# Reading a nanobody's interface with the toxin RelE, substitution by substitution

The starting design was a 119-residue nanobody modelled against a helix and a neighbouring strand of RelE, a bacterial toxin. All structures and binding outcomes described here were computed predictions, and none was measured in an experiment.

Target sequence: MSAPDQPYTLTIARSAARALKQNLPEKVAAAVYEFITGVLLENPHRVGKKLSPPLAPAYSARRGTYRVLYLIDEDTRRVQVTAISHRADAYRT

Starting binder sequence: EVQLVESGGGLVQPGGSLRLSCAASGFTFTGGYMSWVRQAPGKGLEWIGRIYATGNINYNPSLKSLVTISRDNSKNTLYLQMNSLRAEDTATYYCARAEIIDYTLEQIWGQGTTVTVSS

Folding the sequences together gives this model.
Amino acid sequence: MSAPDQPYTLTIARSAARALKQNLPEKVAAAVYEFITGVLLENPHRVGKKLSPPLAPAYSARRGTYRVLYLIDEDTRRVQVTAISHRADAYRT
Amino acid sequence: EVQLVESGGGLVQPGGSLRLSCAASGFTFTGGYMSWVRQAPGKGLEWIGRIYATGNINYNPSLKSLVTISRDNSKNTLYLQMNSLRAEDTATYYCARAEIIDYTLEQIWGQGTTVTVSS
Repeated sequence: MSAPDQPYTLTIARSAARALKQNLPEKVAAAVYEFITGVLLENPHRVGKKLSPPLAPAYSARRGTYRVLYLIDEDTRRVQVTAISHRADAYRT
Repeated sequence: EVQLVESGGGLVQPGGSLRLSCAASGFTFTGGYMSWVRQAPGKGLEWIGRIYATGNINYNPSLKSLVTISRDNSKNTLYLQMNSLRAEDTATYYCARAEIIDYTLEQIWGQGTTVTVSS
């Protein structure tokens, strides 16, 4: 059962899950975790922008120094987070 | 096993205040969020607010001035402070936990505690 304020459920790709657990700074990972479990599931169409080809139909949501790529499946009301990237004051690889 | 037990409900007069508790076990407040949700008789679920592991709190804008969510990590307990209660706040109040487990967001709900606001 989804929360009443979150009509979408969440899945997360293994590479994105790995970023949360080990690749991101602790505070960034916490912020990303909060975003993808929170407002992303309230209104995924509004909090990000649909990308142009060739990346369509993916969406990108940019929050400060991090960006989340995701897919929306309206048939199942599911958001799949496919990638998370982070850039501090300098680009981080 | 995650368990959530709400308490502190009861009868309160209009204008009064009440603090609800949610005793949690089977997890720590790391990652994910905890939330309060209510259901008035004959109505659907209404989200009150959530508190993240970061400590950030999001409230339902229509309830924000009436409620305060807090957490005591040493007691593994979530609180909902409600003030200036009105008859429309009569509802069953639920505590919930959400966490990413096995690549999906999982939700676990308590049994609820009933608040009746009546003179």

Residues are numbered sequentially along each chain, without an antibody numbering scheme.

The binder's third binding loop, CDR3, lay along the target strand, where binder Tyr103 and Leu105 formed backbone hydrogen bonds with target Ile12 and Leu10, respectively. Binder Ile100 nestled among target Leu10, Ile12, Tyr33, Ile36 and Thr37.

CDR2 faced the helix. Its Tyr52 rested against target Glu34 and Gly38, its Thr54 and Asn56 hydrogen-bonded to that same glutamate, and its Arg50 formed salt bridges with target Asp5 and Glu42. In CDR1, the binder's own Tyr33 met target Gln6 and Thr37, while framework residues touched the target's N-terminal tail.

Each step was compared with the template, meaning the best design up to that point. All substitutions were in the binder.

## Step 1: Phe29 to Ser

With Phe29 changed to Ser, predicted affinity increased relative to the starting design. Neither side chain made a lasting contact with the target from this CDR1 position, although binder Trp109 gained a hydrogen bond to the backbone of target Met1. A small polar residue may have suited the loop better than a large hydrophobic one, but the local contacts did not explain the gain. Ser29 was carried forward.

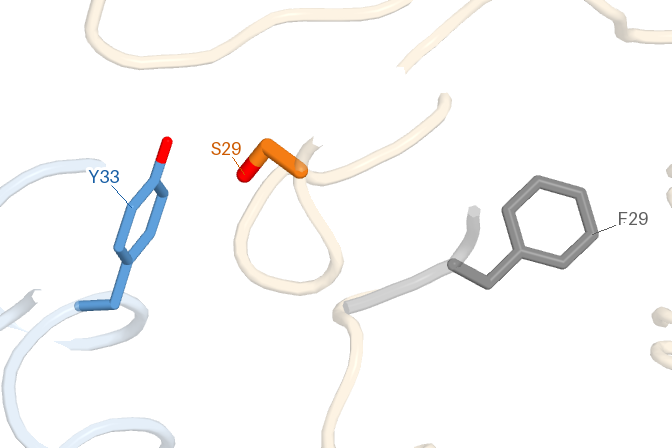
Phe29 (gray) to Ser (orange) near target Tyr33 (blue), with the old binder laid onto the new pose. The close-ups each come from a single predicted structure, whose polar contacts are dashed; the discussion ignores those that don't recur across predictions.

## Step 2: Tyr52 to Phe

Changing Tyr52 to Phe tightened the binder's predicted hold on the target. Both rings lay against target Glu34 and Gly38, so the hydroxyl appeared dispensable. Glycine leaves an open patch on a helix, which a flat ring can cover well.

Nearby, binder Thr54 gained packing against target Glu34. Binder Trp47 and Arg50 lost their contacts with target Asp5, however, and the backbone hydrogen bond between binder Leu105 and target Leu10 disappeared. Despite these losses, the variant became the template.

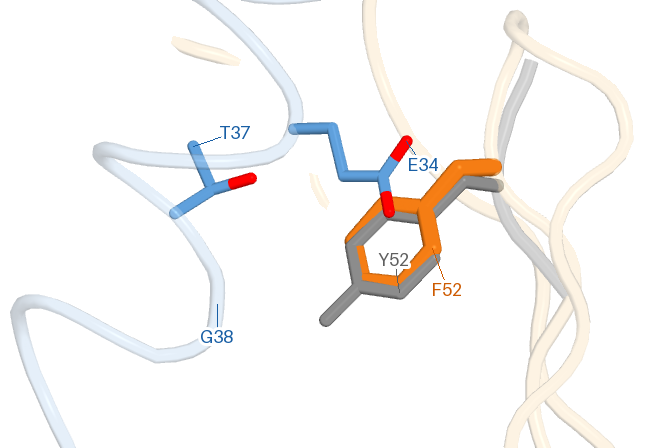
Tyr52 to Phe, with target Glu34, Thr37 and Gly38.

## Step 3: Leu105 to Pro

For Leu105 to Pro, the prediction was greatly reduced binding. This CDR3 leucine had rested against target Leu10 and Thr37, whereas the proline variant could not be placed on the target with confidence. Proline has less reach, restricts the backbone and lacks an amide hydrogen, any of which could hinder a segment lying beside a strand. The template kept Leu105.

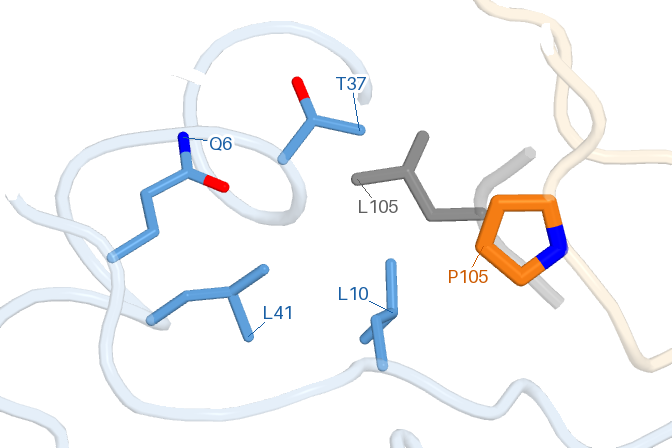
Leu105 to Pro, with target Gln6, Leu10, Thr37 and Leu41.

## Step 4: Asn56 to Tyr

The model indicated that Asn56 to Tyr severely weakened the interface. In CDR2, the asparagine had both touched and hydrogen-bonded to target Glu34. No reliable arrangement emerged for the variant, so its contacts were unknown. Tyrosine can also donate a hydrogen bond, but its bulky ring may have held the donor in an unsuitable place. Asn56 stayed.

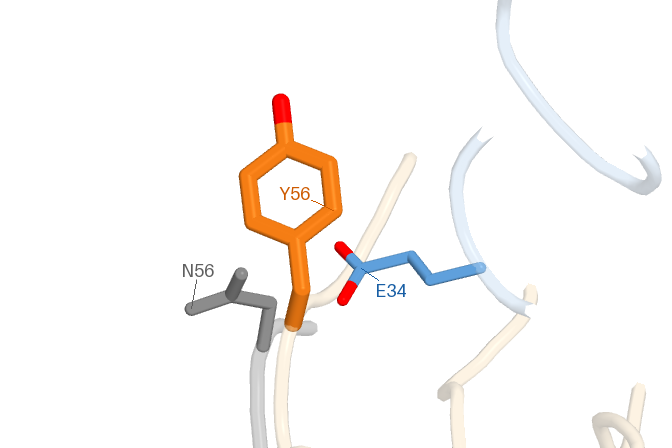
Asn56 to Tyr, with target Glu34.

## Step 5: Tyr33 to Leu

Binder Tyr33 to Leu gave a much worse predicted binder. The CDR1 ring had leaned on target Thr37, and with leucine the docking became uncertain. Leucine is hydrophobic but shorter and branched, so it probably could not reproduce the ring's broad contact. The substitution was dropped.

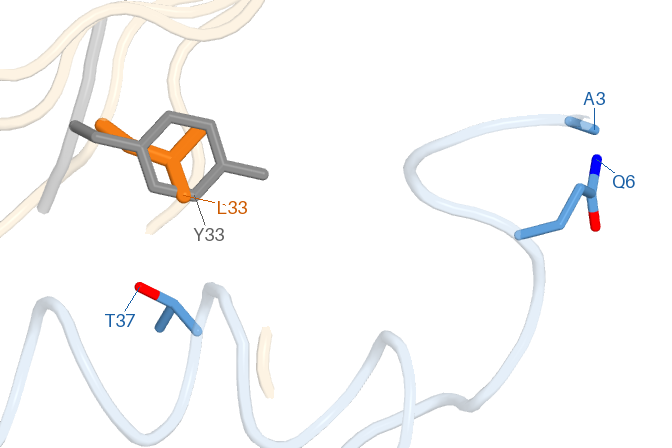
Binder Tyr33 to Leu, with target Ala3, Gln6 and Thr37.

## Step 6: Ala98 to Gly and Glu106 to Gln

With Ala98 to Gly and Glu106 to Gln in place, the design was expected to bind better. Neither CDR3 position touched the target consistently, before or after, but binder Leu105 regained its backbone hydrogen bond with target Leu10.

Glycine allows more backbone conformations and glutamine removes a negative charge, so either might have helped the loop settle against the strand. Their contributions could not be separated. Both entered the template, joining Ser29 and Phe52.

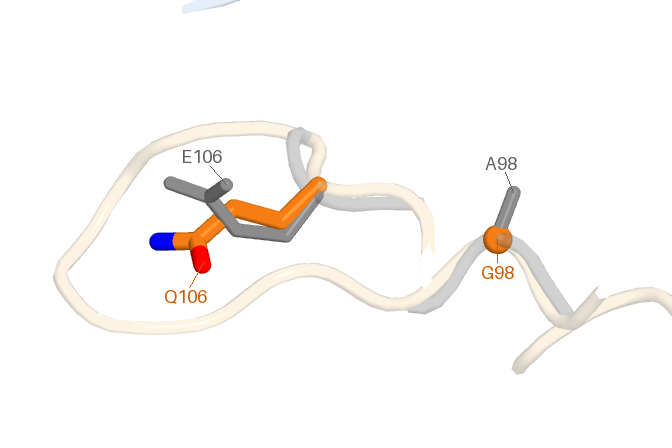
Ala98 to Gly and Glu106 to Gln, with no target residue close enough to be drawn.

## Step 7: Leu105 to Tyr

In the Leu105 to Tyr variant, computed affinity fell far below the template's. Leucine had supplied packing against target Leu10 and Thr37 along with its backbone hydrogen bond, while tyrosine yielded no trustworthy complex. A longer side chain with a polar tip may have fitted poorly on this largely nonpolar patch. The template was unchanged.

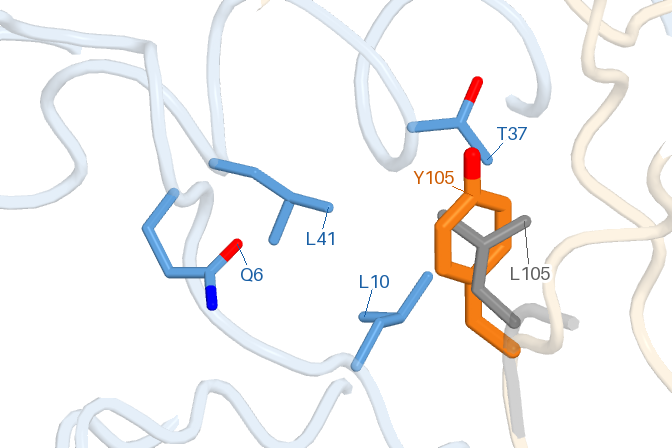
Leu105 to Tyr, with target Gln6, Leu10, Thr37 and Leu41.

## Step 8: Phe52 to Leu

Changing Phe52 to Leu made the modelled hold much looser. The ring had covered target Glu34 and Gly38, and without it the binder's position was unresolved. Since tyrosine and phenylalanine had both made these contacts, a flat aromatic face seemed to matter more than hydrophobicity alone. Phe52 was retained.

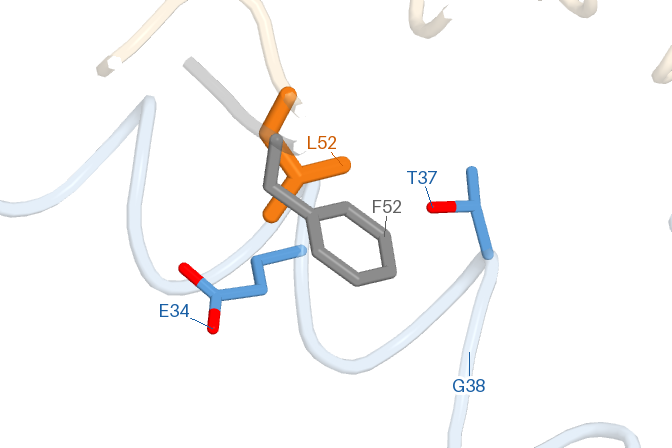
Phe52 to Leu, with target Glu34, Thr37 and Gly38.

## Step 9: Gly31 to Ala

Gly31 to Ala was predicted to do essentially nothing to binding. The CDR1 glycine had only grazed target Tyr33, and alanine's methyl group made fuller contact with it. An added contact need not bring a net benefit, particularly when it covers little surface. The template kept Gly31.

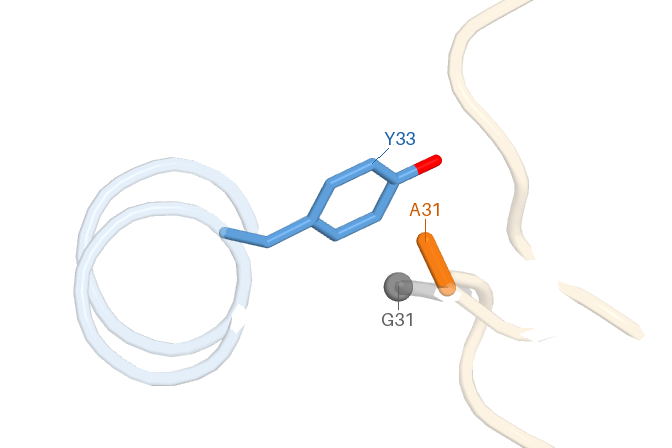
Gly31 to Ala, with target Tyr33.

## Step 10: Ser29 to Ile and Asn56 to Arg

According to the model, Ser29 to Ile together with Asn56 to Arg greatly weakened the interface. Ser29 had brushed target Tyr33 in this template, while isoleucine found no stable partner. Arg56 stayed against target Glu34 and replaced the asparagine's hydrogen bond with a salt bridge.

Elsewhere, binder Tyr33 gained a hydrogen bond to target Gln6, and binder Val37 and Leu45 met target Pro4, but binder Thr54 lost its packing against target Ala30 and Glu34. An attractive new charge pair was thus no guarantee of improvement. This step could not assign the loss to either substitution, and neither was kept.

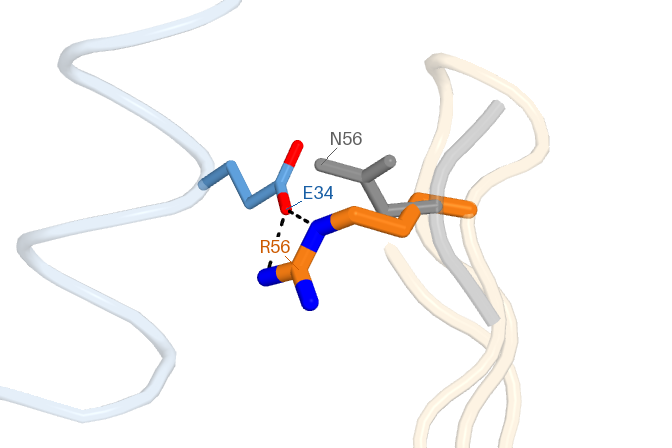
Asn56 to Arg, with target Glu34.

## Step 11: Tyr33 to Leu

Binder Tyr33 to Leu, now on the template carrying Gly98 and Gln106, again made a far worse binder in the prediction. This time the contacts could be read. Where tyrosine had pressed against target Thr37, leucine only skimmed that residue and target Tyr33. Binder Ile100 also lost its packing with target Leu10, Ile12 and Thr37, suggesting that the CDR1 ring helped to seat CDR3. The tyrosine stayed.

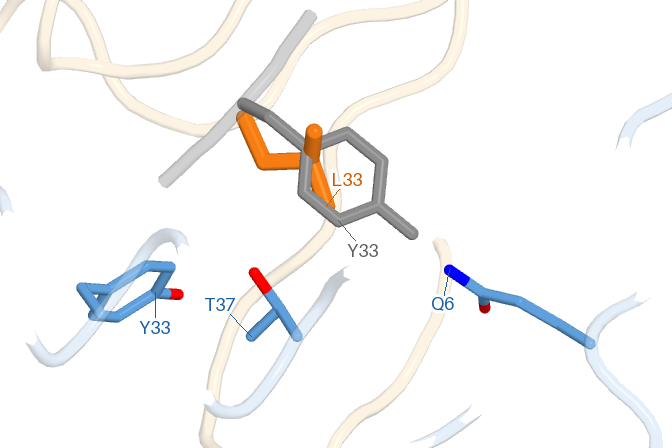
Binder Tyr33 to Leu, with target Gln6, Tyr33 and Thr37.

## Step 12: Thr54 to Gln

With Thr54 changed to Gln, the design was expected to bind much worse. The CDR2 threonine had touched target Ala30 and Glu34 and hydrogen-bonded to the latter. Glutamine kept only the Ala30 contact, although binder Trp47 gained one with target Asp5. Threonine's short side chain probably held its hydroxyl at a distance from the carboxylate that the longer, more flexible amide did not match. Thr54 remained.

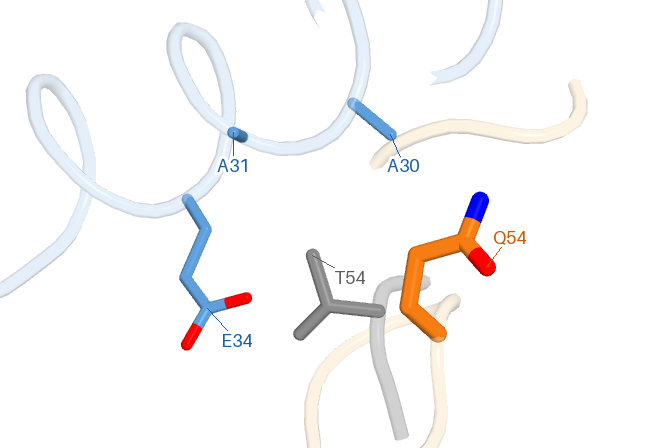
Thr54 to Gln, with target Ala30, Ala31 and Glu34.

## Step 13: Phe52 to Ser and Ile100 to Phe

Combining Phe52 to Ser with Ile100 to Phe sharply decreased predicted affinity. Ser52 touched and hydrogen-bonded to target Glu34 but left Gly38 uncovered. Phe100 still met target Leu10, Ile12 and Tyr33, yet lost isoleucine's contact with target Thr37 and its backbone hydrogen bond to target Tyr33.

The whole binder shifted. Its Ser29, Tyr33 and Thr104 picked up contacts with target Tyr33, Glu34 and Thr11, respectively, while its Tyr33 and Thr54 lost their former packing. Removing one ring, crowding in another, or both could have been responsible. Neither substitution was carried forward.

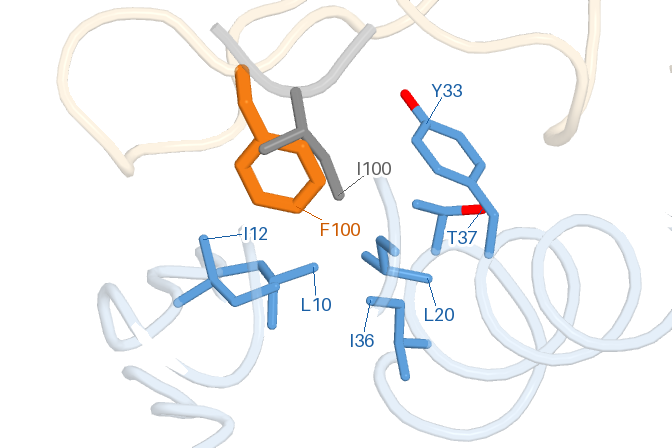
Ile100 to Phe, with target Leu10, Ile12, Leu20, Tyr33, Ile36 and Thr37.

## Step 14: Gln107 to Met

Changing Gln107 to Met left the computed hold about as tight as before. The CDR3 glutamine had made only glancing contact with target Met1, and methionine formed no persistent contact. A more hydrophobic side chain apparently had little to gain at this edge of the interface. The template kept Gln107.

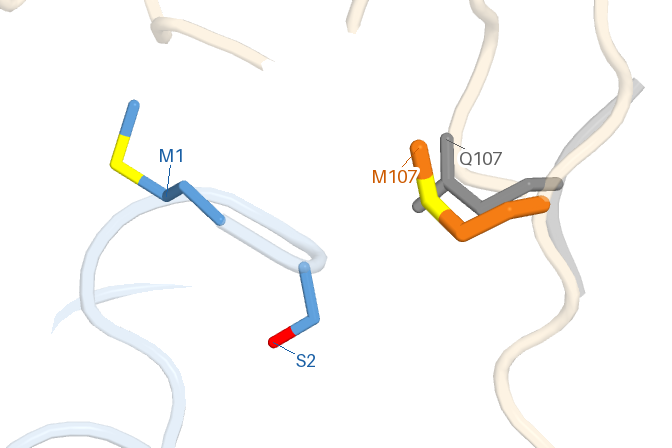
Gln107 to Met, with target Met1 and Ser2.

## Step 15: Ser29 to Ile

For Ser29 to Ile alone, the prediction was a large reduction in binding. Serine's faint contact with target Tyr33 vanished, and binder Thr54 lost its packing against target Glu34. These small changes did not readily explain so large an effect.

Serine had now outperformed both phenylalanine and isoleucine, perhaps because hydrophobic bulk here altered the shape of CDR1. Isoleucine alone could also account for a loss like that in step 10, leaving the effect of Arg56 unknown. Ser29 stayed.

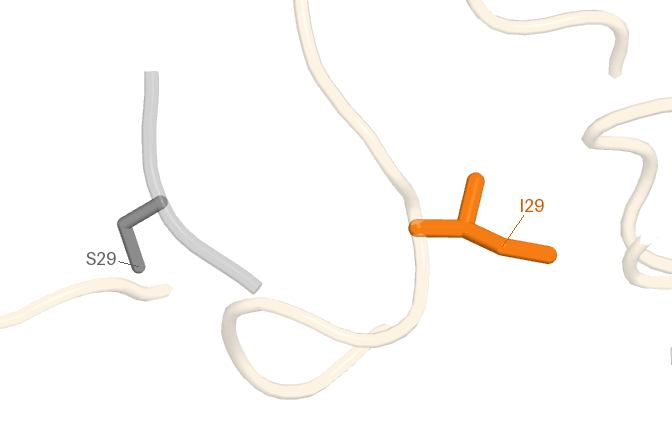
Ser29 to Ile, with the old binder laid onto the new pose and no target residue close enough to be drawn.

## Step 16: Leu105 to Phe

The model indicated that Leu105 to Phe weakened the interface. Phenylalanine preserved both the backbone hydrogen bond to target Leu10 and the packing against Leu10 and Thr37, so no missing contact explained the decline. The penalty was milder than with tyrosine or proline, consistent with a site that preferred leucine's shape and tolerated a plain ring better than a hydroxylated one. Leu105 was retained.

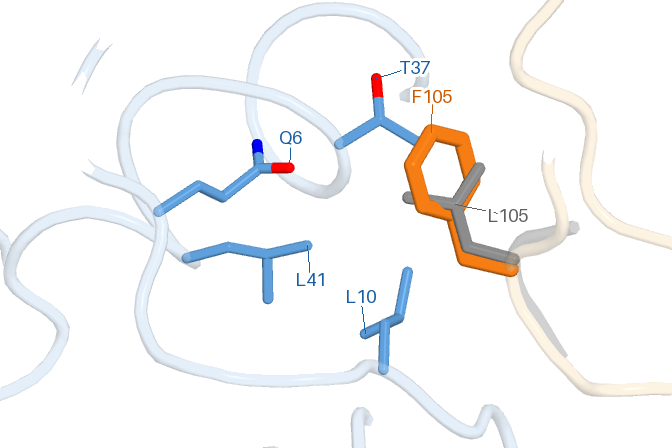
Leu105 to Phe, with target Gln6, Leu10, Thr37 and Leu41.

## Step 17: Arg50 to Ile

Arg50 to Ile produced a much poorer predicted binder. The CDR2 arginine had formed a salt bridge with target Glu42, whereas isoleucine, shorter and uncharged, made no sustained contact. Binder Phe52 also lost touch with target Gly38, so the charge pair may have helped to hold CDR2 against the helix. The template kept Arg50.

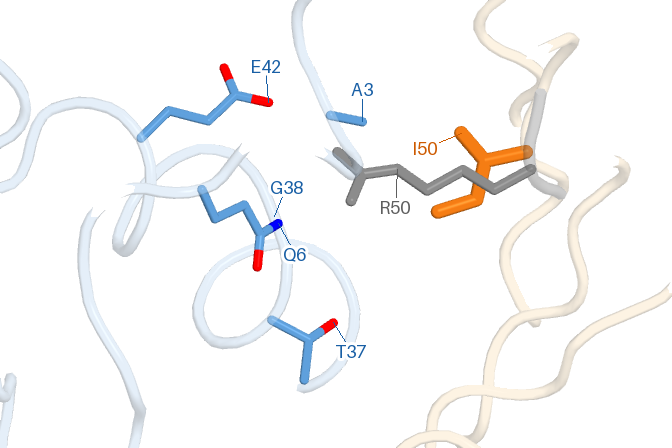
Arg50 to Ile, with target Ala3, Gln6, Thr37, Gly38 and Glu42.

## The final design

The best design overall was the template from step 6, carrying Phe29 to Ser, Tyr52 to Phe, Ala98 to Gly and Glu106 to Gln. It was predicted to bind far better than the starting design, and its interface was modelled with confidence. Of the substituted residues, only Phe52 made steady contact with the target.

Final binder sequence: EVQLVESGGGLVQPGGSLRLSCAASGFTSTGGYMSWVRQAPGKGLEWIGRIFATGNINYNPSLKSLVTISRDNSKNTLYLQMNSLRAEDTATYYCARGEIIDYTLQQIWGQGTTVTVSS

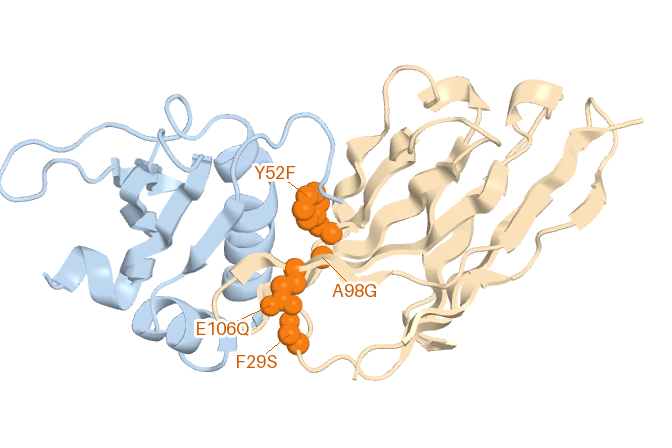
The final complex, with the target pale blue, the binder pale orange and the side chains that differ from the start as orange spheres.

## What RelE wanted from a binder

Along the target strand, the predictions favored backbone pairing by binder Tyr103 and Leu105, with aliphatic side chains against the surface around target Leu10, Ile12 and Thr37. At binder position 105, leucine outperformed proline and both aromatic replacements. Binder Ile100 and Tyr103 contacted the target broadly, although the first was never varied alone and the second never varied at all.

Along the helix, they favored an aromatic binder residue 52, preferably Phe, over target Gly38, and binder Tyr33 against target Thr37. Leucine served poorly in both places. The target's acidic residues were best met by short hydrogen-bond donors, binder Thr54 and Asn56, at Glu34, and by the long, positive binder Arg50 at Glu42. The predictions argued against Gln54, Tyr56 and Ile50.

Away from the main contacts, they favored a small polar Ser at binder position 29 over bulky hydrophobic residues, and Gly98 with Gln106 as a pair. Extra nonpolar surface at binder positions 31 and 107 brought no predicted benefit.